# Designing a minibinder against a halobacterial universal stress protein

The binder covers a largely hydrophobic surface on a universal stress protein from Halobacteria: a strand near the target's C-terminus, flanked by helices, loops and the N-terminal segment. The 69-residue minibinder pairs its first strand with that strand and rests a helix alongside.

Target sequence: MTDSFLETVLVPIANERDAEQTCEAILGKLGDDSATVHVVHVIEKAGGAPDKASVTQREERAERIFELVESTLAGTNTDVDTEILYGTDVAGTILDRARDLEATSIVFTPRGASRWVKLLTGDVAQKLLTNTDRPLVILPRPDHE

Starting binder: QRYLEFGKNTPIIQVPLEQYSSHMKSVKAFFKKLPKDIKVKFYGLRETYDKDGKLIDEEIKYYEFKYNQ

Computed backbone of the complex, before any changes:
Amino acid sequence: MTDSFLETVLVPIANERDAEQTCEAILGKLGDDSATVHVVHVIEKAGGAPDKASVTQREERAERIFELVESTLAGTNTDVDTEILYGTDVAGTILDRARDLEATSIVFTPRGASRWVKLLTGDVAQKLLTNTDRPLVILPRPDHE
Amino acid sequence: QRYLEFGKNTPIIQVPLEQYSSHMKSVKAFFKKLPKDIKVKFYGLRETYDKDGKLIDEEIKYYEFKYNQ
Repeated sequence: MTDSFLETVLVPIANERDAEQTCEAILGKLGDDSATVHVVHVIEKAGGAPDKASVTQREERAERIFELVESTLAGTNTDVDTEILYGTDVAGTILDRARDLEATSIVFTPRGASRWVKLLTGDVAQKLLTNTDRPLVILPRPDHE
Repeated sequence: QRYLEFGKNTPIIQVPLEQYSSHMKSVKAFFKKLPKDIKVKFYGLRETYDKDGKLIDEEIKYYEFKYNQ
């Protein structure tokens, strides 16, 4: 039986390496019998609409990210959904989707090597820490490089 | 500012302060069931900002779970 704070988990993933490390951290620290993992990739619409070719390339990258997630979590008891999000504010887009899904938590791994949460690099991580209205689960990267 | 220290192998769970007590039991129960040694840092946090976006108040609750299996 999955605890309520991990019943529906929103997992923002920025790139292929992030996908590998985050999924491995989920399995390594949270186990493989979570209820639902909803993986999102945000395509940012900063400063204006990009051309169609640029959007297509970003969407193709998102599909590669999702293929990595699905293959890494294959054979587990984890139910996986994937979704591309579009927005001008990446953290706000993630928080809005978590609200719409009624996600029980948001799970991510930090970028960089810092051992201090306050020193995590990336505007997105800090905005999530500051503005979350639900549990935020911050997993250490599983590779001990 | 060390209340959010991220350990190398330590998950951190941060909740809005008003949710700290309601989540405490479920977080404890979840990590207690895991079959390995684990330390987890659990924070309740409330930050208050003025209309210019400046942090003017901060309240924190903290608990650390340590389980050996």

All structures and changes in binding described here are computed, and none has been checked by measurement. Each variant is made from the incumbent, the best design so far, and compared with it. Residues belong to the binder unless marked as the target's.

## The N-terminal loop and first helix

Statement: E5D/Q19Y would impair recognition of the target. True?

Prediction: True, recognition would be severely impaired. Loop residue E5 only grazes target R115, while helix residue Q19 hydrogen-bonds to the backbone of target D133. The variant has no reliable placement, so neither edit can be singled out.

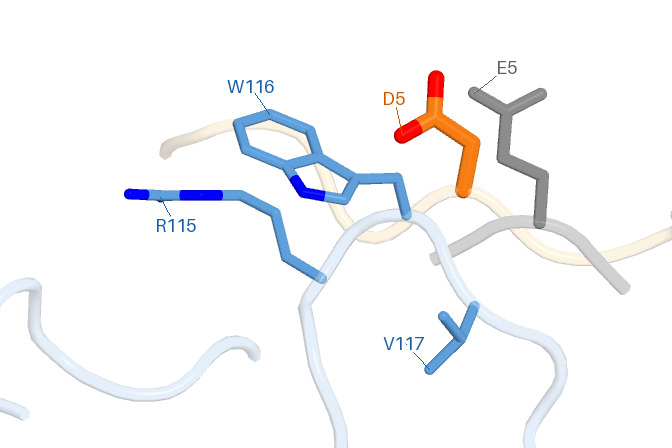
E5D near target R115, W116 and V117, with the old side chain gray, the new one orange and target residues blue. In every panel, a dashed line is a polar contact in that particular model; the discussion ignores those that don't recur across predictions.

Does F6W/S26T leave the binder's affinity intact?

Prediction: No, affinity drops. Loop residue F6 packs against target P110, I138, L139 and P140, whereas W6 lies on target A25. The larger ring may not fit the original site. T26 in the helix settles against target F5, but the pair is a net loss.

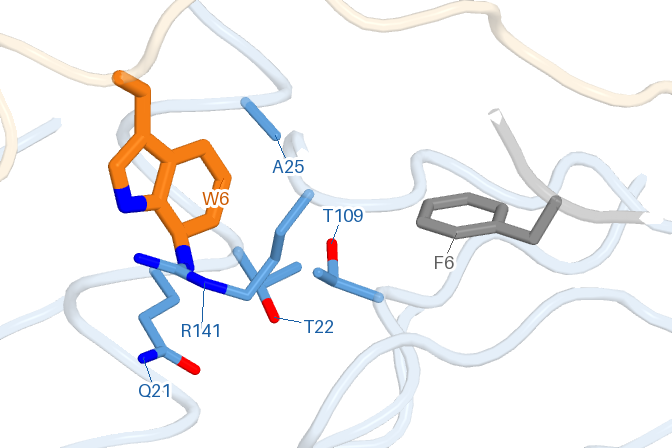
F6W near target Q21, T22 and A25, with the old binder laid onto the new pose.

By your best estimate, does F6M/P16I strengthen, weaken or preserve binding?

Prediction: Weakens it greatly. The edits replace the loop's aromatic ring and the first-strand proline that fits against target T132, D133 and R134. No dependable pose emerges to show which change matters.

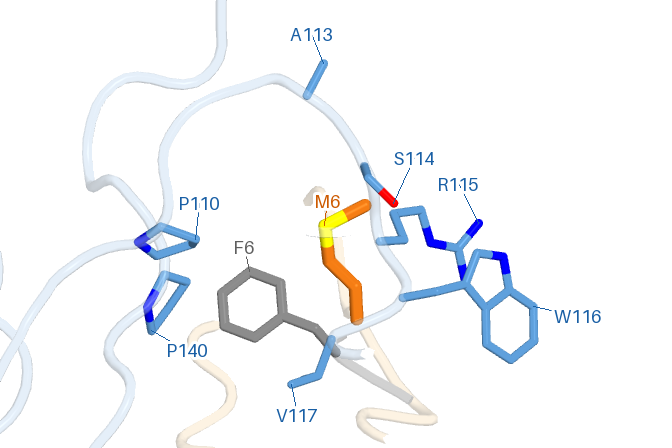
F6M near target P110, R115 and P140, with the variant laid onto the earlier pose.

Is binding enhanced by Q19E?

Prediction: No, diminished. E19 loses the hydrogen bond to the backbone of target D133 and only brushes that residue and target P135. Glutamate lacks the amide's donor group and brings negative charge near an aspartate, a plausible source of repulsion.

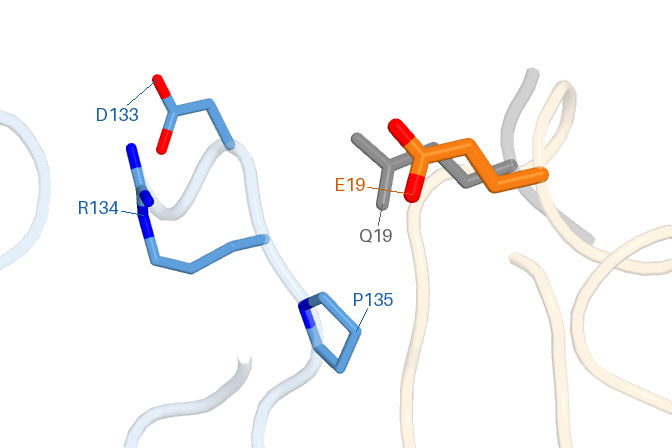
Q19E beside target D133, R134 and P135.

## The first strand and its surroundings

Statement: P16E/F30L would impair recognition. True?

Prediction: True, and severely. P16 covers the target's T132–R134 loop, and helix residue F30 covers target F5, L6 and L30. With an acid at one site and a smaller side chain at the other, the binder finds no convincing position.

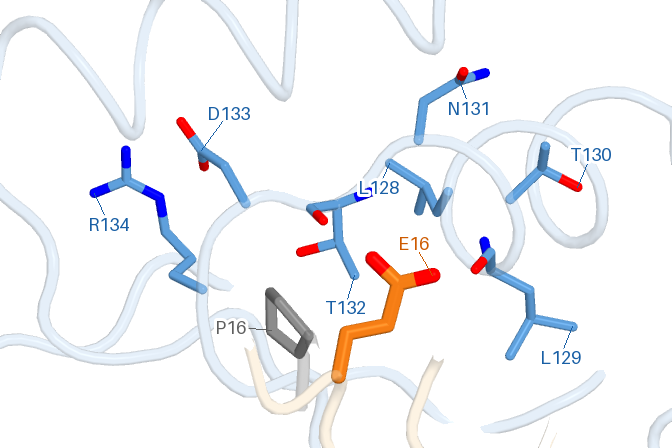
P16E near target T132, D133 and R134, with the variant laid onto the earlier pose.

Does T10I leave affinity intact?

Prediction: No, it falls. Threonine and isoleucine alike only skim target I138 and P140 from the start of the strand. Elsewhere, Y3 gains packing on target W116 and Y49 a hydrogen bond to target T130, so the contacts do not explain the decline.

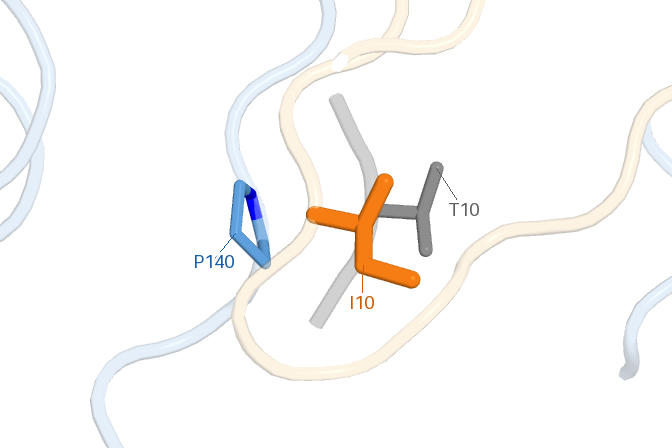
T10I beside target P140.

Would you estimate that F30M/Y49F strengthens, weakens or preserves binding?

Prediction: Preserves it, and the incumbent stays. M30 keeps target F5 but gives up target L6 and L30. On the second strand, F49 rests on target T130 as tyrosine does. Neither the ring at 30 nor the hydroxyl at 49 appears essential here.

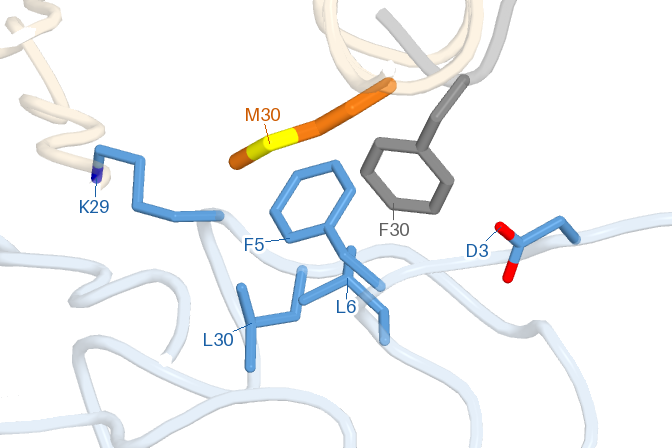
F30M among target F5, L6 and L30.

Is binding enhanced by Q1N/Q19D?

Prediction: No, reduced. The previously free first residue now grazes target W116 and K118, while D19 loses hold of target D133. A new salt bridge between E5 and target R115 does not compensate. As with Q19E, an acid seems unwelcome here, though this variant does not isolate it.

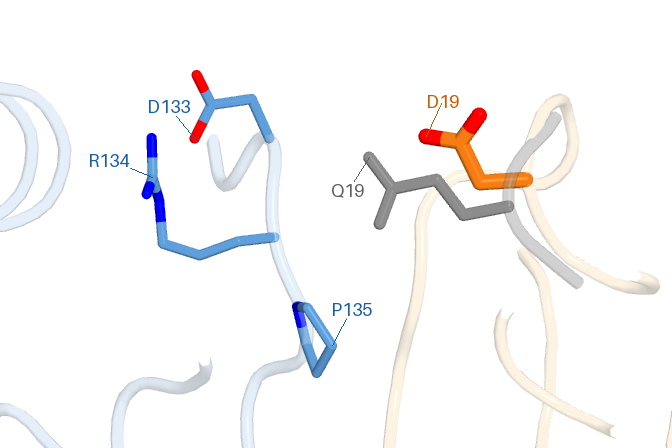
Q19D near target D133, R134 and P135.

Statement: V15L/P16Y would impair recognition. True?

Prediction: True, by a wide margin. V15 sits on target P135, and P16 on the loop just before it. Enlarging both strand residues may crowd a close fit, but there is no trustworthy pose to inspect.

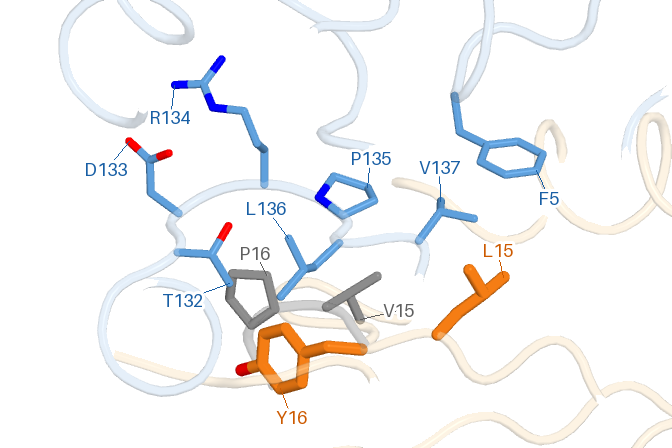
V15L/P16Y near target D133, R134 and P135, with the variant laid onto the earlier pose.

Does L4P/Q14I leave affinity intact?

Prediction: No, affinity actually increases, and this variant becomes the incumbent. In the strand, Q14 hydrogen-bonds to the backbone of target L129. I14 instead packs on target L129 and W116, keeping the backbone pairing with target L136. A branched hydrophobic residue plausibly suits both the strand and these greasy neighbors. Loop position 4 has no lasting contact before or after, but the pose shifts, so the credit cannot be divided.

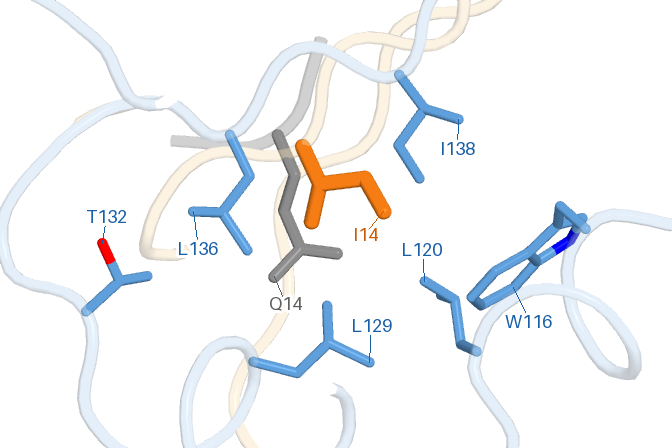
Q14I among target W116, L129 and L136.

## The loop leading into the strand

By your best estimate, does F6M alone strengthen, weaken or preserve binding?

Prediction: Strengthens it, and the edit is kept. In the shifted pose, F6 only grazes target L119. M6 reaches target P110, I138, L139 and P140 and forms a backbone hydrogen bond with target R115. Its flexible chain probably enters this hydrophobic site more easily than a ring now can. That casts suspicion on P16I in the earlier pairing, although the background differs.

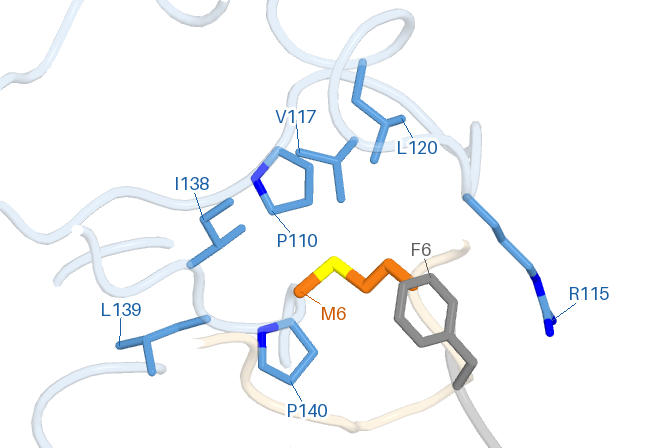
F6M near target P110, I138 and P140, with the old binder laid onto the new pose.

Is binding enhanced by E5Q/M6D?

Prediction: No, diminished. Q5 loses a faint contact with target R115, D6 loses all of methionine's contacts, and the pose moves. A short, charged side chain is probably a poor match for that nonpolar site.

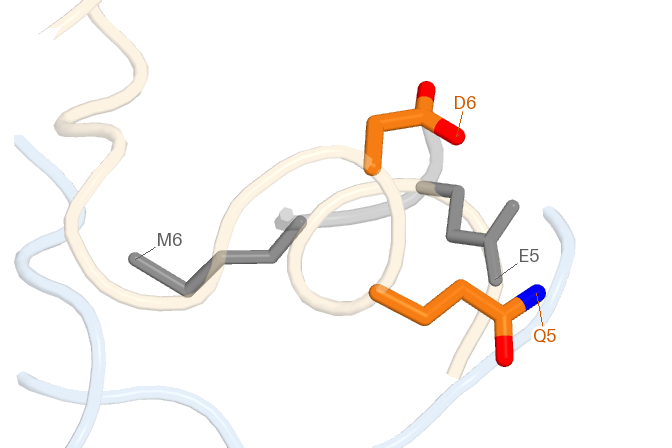
E5Q/M6D, with the old binder laid onto the new pose and no target residue close enough to draw.

Statement: R2F/P11I would impair recognition. True?

Prediction: Not true; recognition would improve, and both edits carry forward. F2 lightly touches target L120 and L129, where R2 had no stable partner. I11 keeps proline's contact with target K29 and trades target P140 for L139, while I12 gains packing on target I138. Isoleucine generally suits a strand better than proline, though either edit could drive the gain.

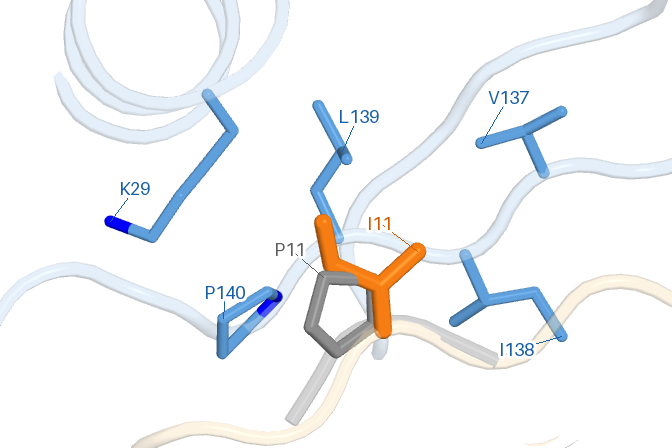
P11I beside target K29, L139 and P140.

## The helix and the edges of the interface

Does K8Y/L34Q leave affinity intact?

Prediction: No, it drops sharply. Both loop positions are peripheral: Y8 grazes target D143, as K8 does, and Q34, like L34, grazes target K29. Yet the pose shifts, separating S26 from target F5, K33 from target D3, and I38 from target K29. L34 may help support the binder's own fold, but the edits are not tested apart.

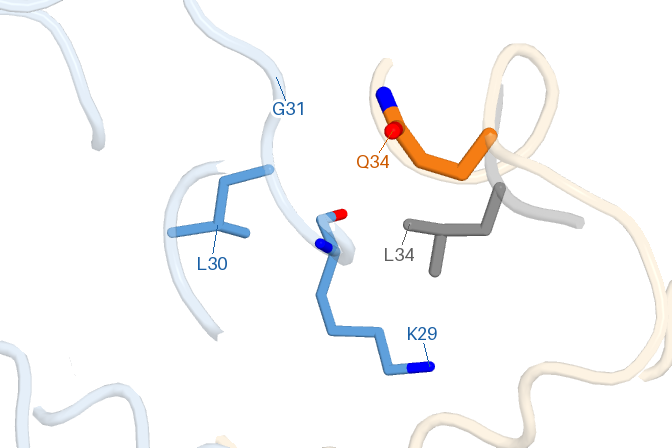
L34Q near target K29, L30 and G31.

Would you estimate that K33L strengthens, weakens or preserves binding?

Prediction: Preserves it, so the incumbent stands. Helix residue K33 forms salt bridges with target D3 and D33, whereas leucine only brushes target D3. Such charge pairs may add little when they compete with water.

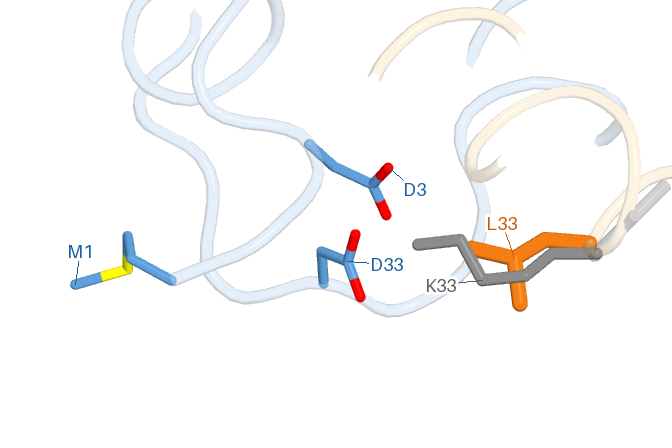
K33L near target M1, D3 and D33.

Is binding enhanced by I12V/P16Y?

Prediction: No, greatly diminished. V12 retains both packing and backbone pairing with target I138. Y16 hydrogen-bonds to the backbone of target T132 but loses target R134, and Q19 lets go of target D133. Position 16 is the likelier cause, since its surroundings change more.

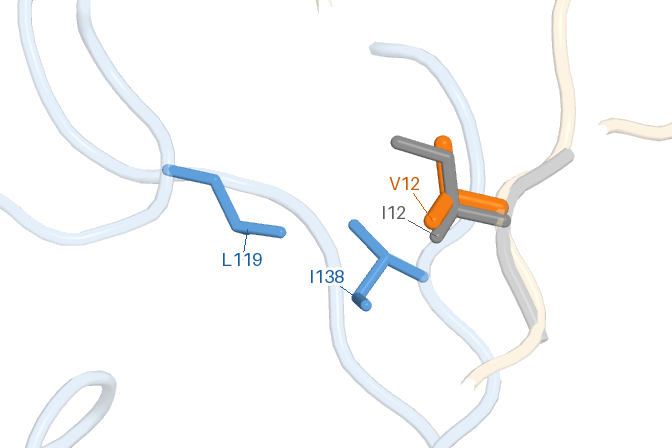
I12V beside target L119 and I138.

Statement: F2N/P4L would impair recognition. True?

Prediction: True, recognition would suffer. In the incumbent, F2 skims target L120 and L129 and P4 packs on target L119. Neither replacement keeps a contact, and M6 loses target P110. The original pair may help hold the loop against this hydrophobic patch.

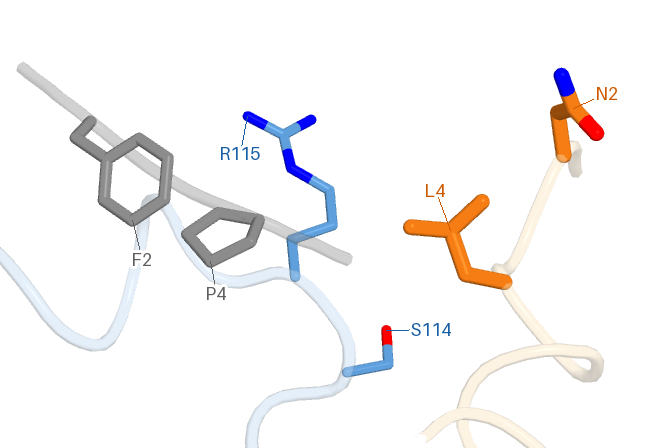
F2N/P4L near target S114 and R115, with the old binder laid onto the new pose.

Does Q19I/F30Y leave affinity intact?

Prediction: Yes, it is about the same, and the edits are not adopted. I19 gives up the hydrogen bond to target D133. Y30 keeps target F5 and L6, trades target L30 for K29, and hydrogen-bonds to the latter's backbone. Gains and losses may cancel, or the bond from Q19 may be dispensable.

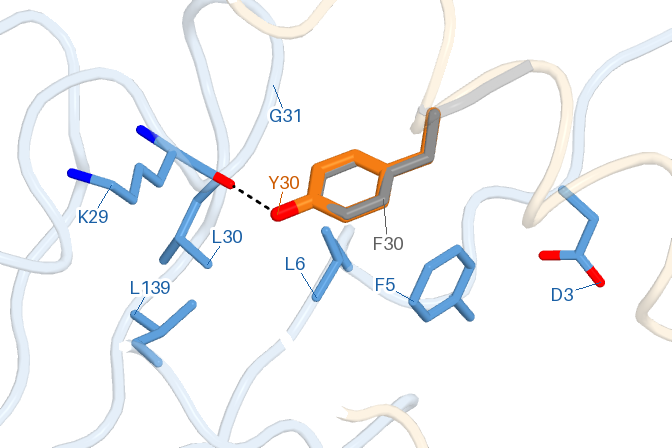
F30Y among target F5, L6 and K29.

## What this target wants

The best design carries R2F/L4P/F6M/P11I/Q14I. It has a confidently modelled interface and is predicted to bind far better than the starting design.

Final binder: QFYPEMGKNTIIIIVPLEQYSSHMKSVKAFFKKLPKDIKVKFYGLRETYDKDGKLIDEEIKYYEFKYNQ

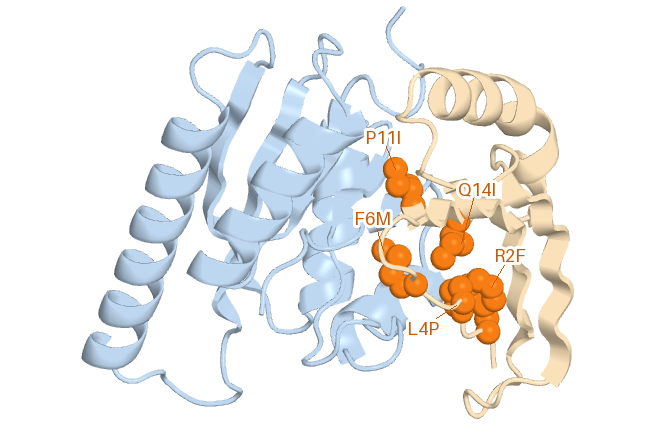
The final complex, with the target pale blue, the binder pale orange and side chains that differ from the start as orange spheres.

The predictions favor a hydrophobic strand at positions 11–15, with I12 and I14 pairing their backbones with target I138 and L136. Isoleucine suits 11 and 14, though each arrived with a second edit. They favor keeping P16 against target T132–R134: every replacement fared far worse, albeit always in a pair.

In the loop, the predictions favor methionine at 6 in the final pose, against target P110 and I138–P140, together with F2 and P4. In the helix, position 30 covers target F5 and accepted phenylalanine, methionine or tyrosine in the combinations tried. The salt bridges from K33 appear optional.

The predictions argue against acids at 19 and isoleucine at 10. With less certainty, because the edits were paired, they also disfavor tryptophan or aspartate at 6, E5D/Q19Y and K8Y/L34Q.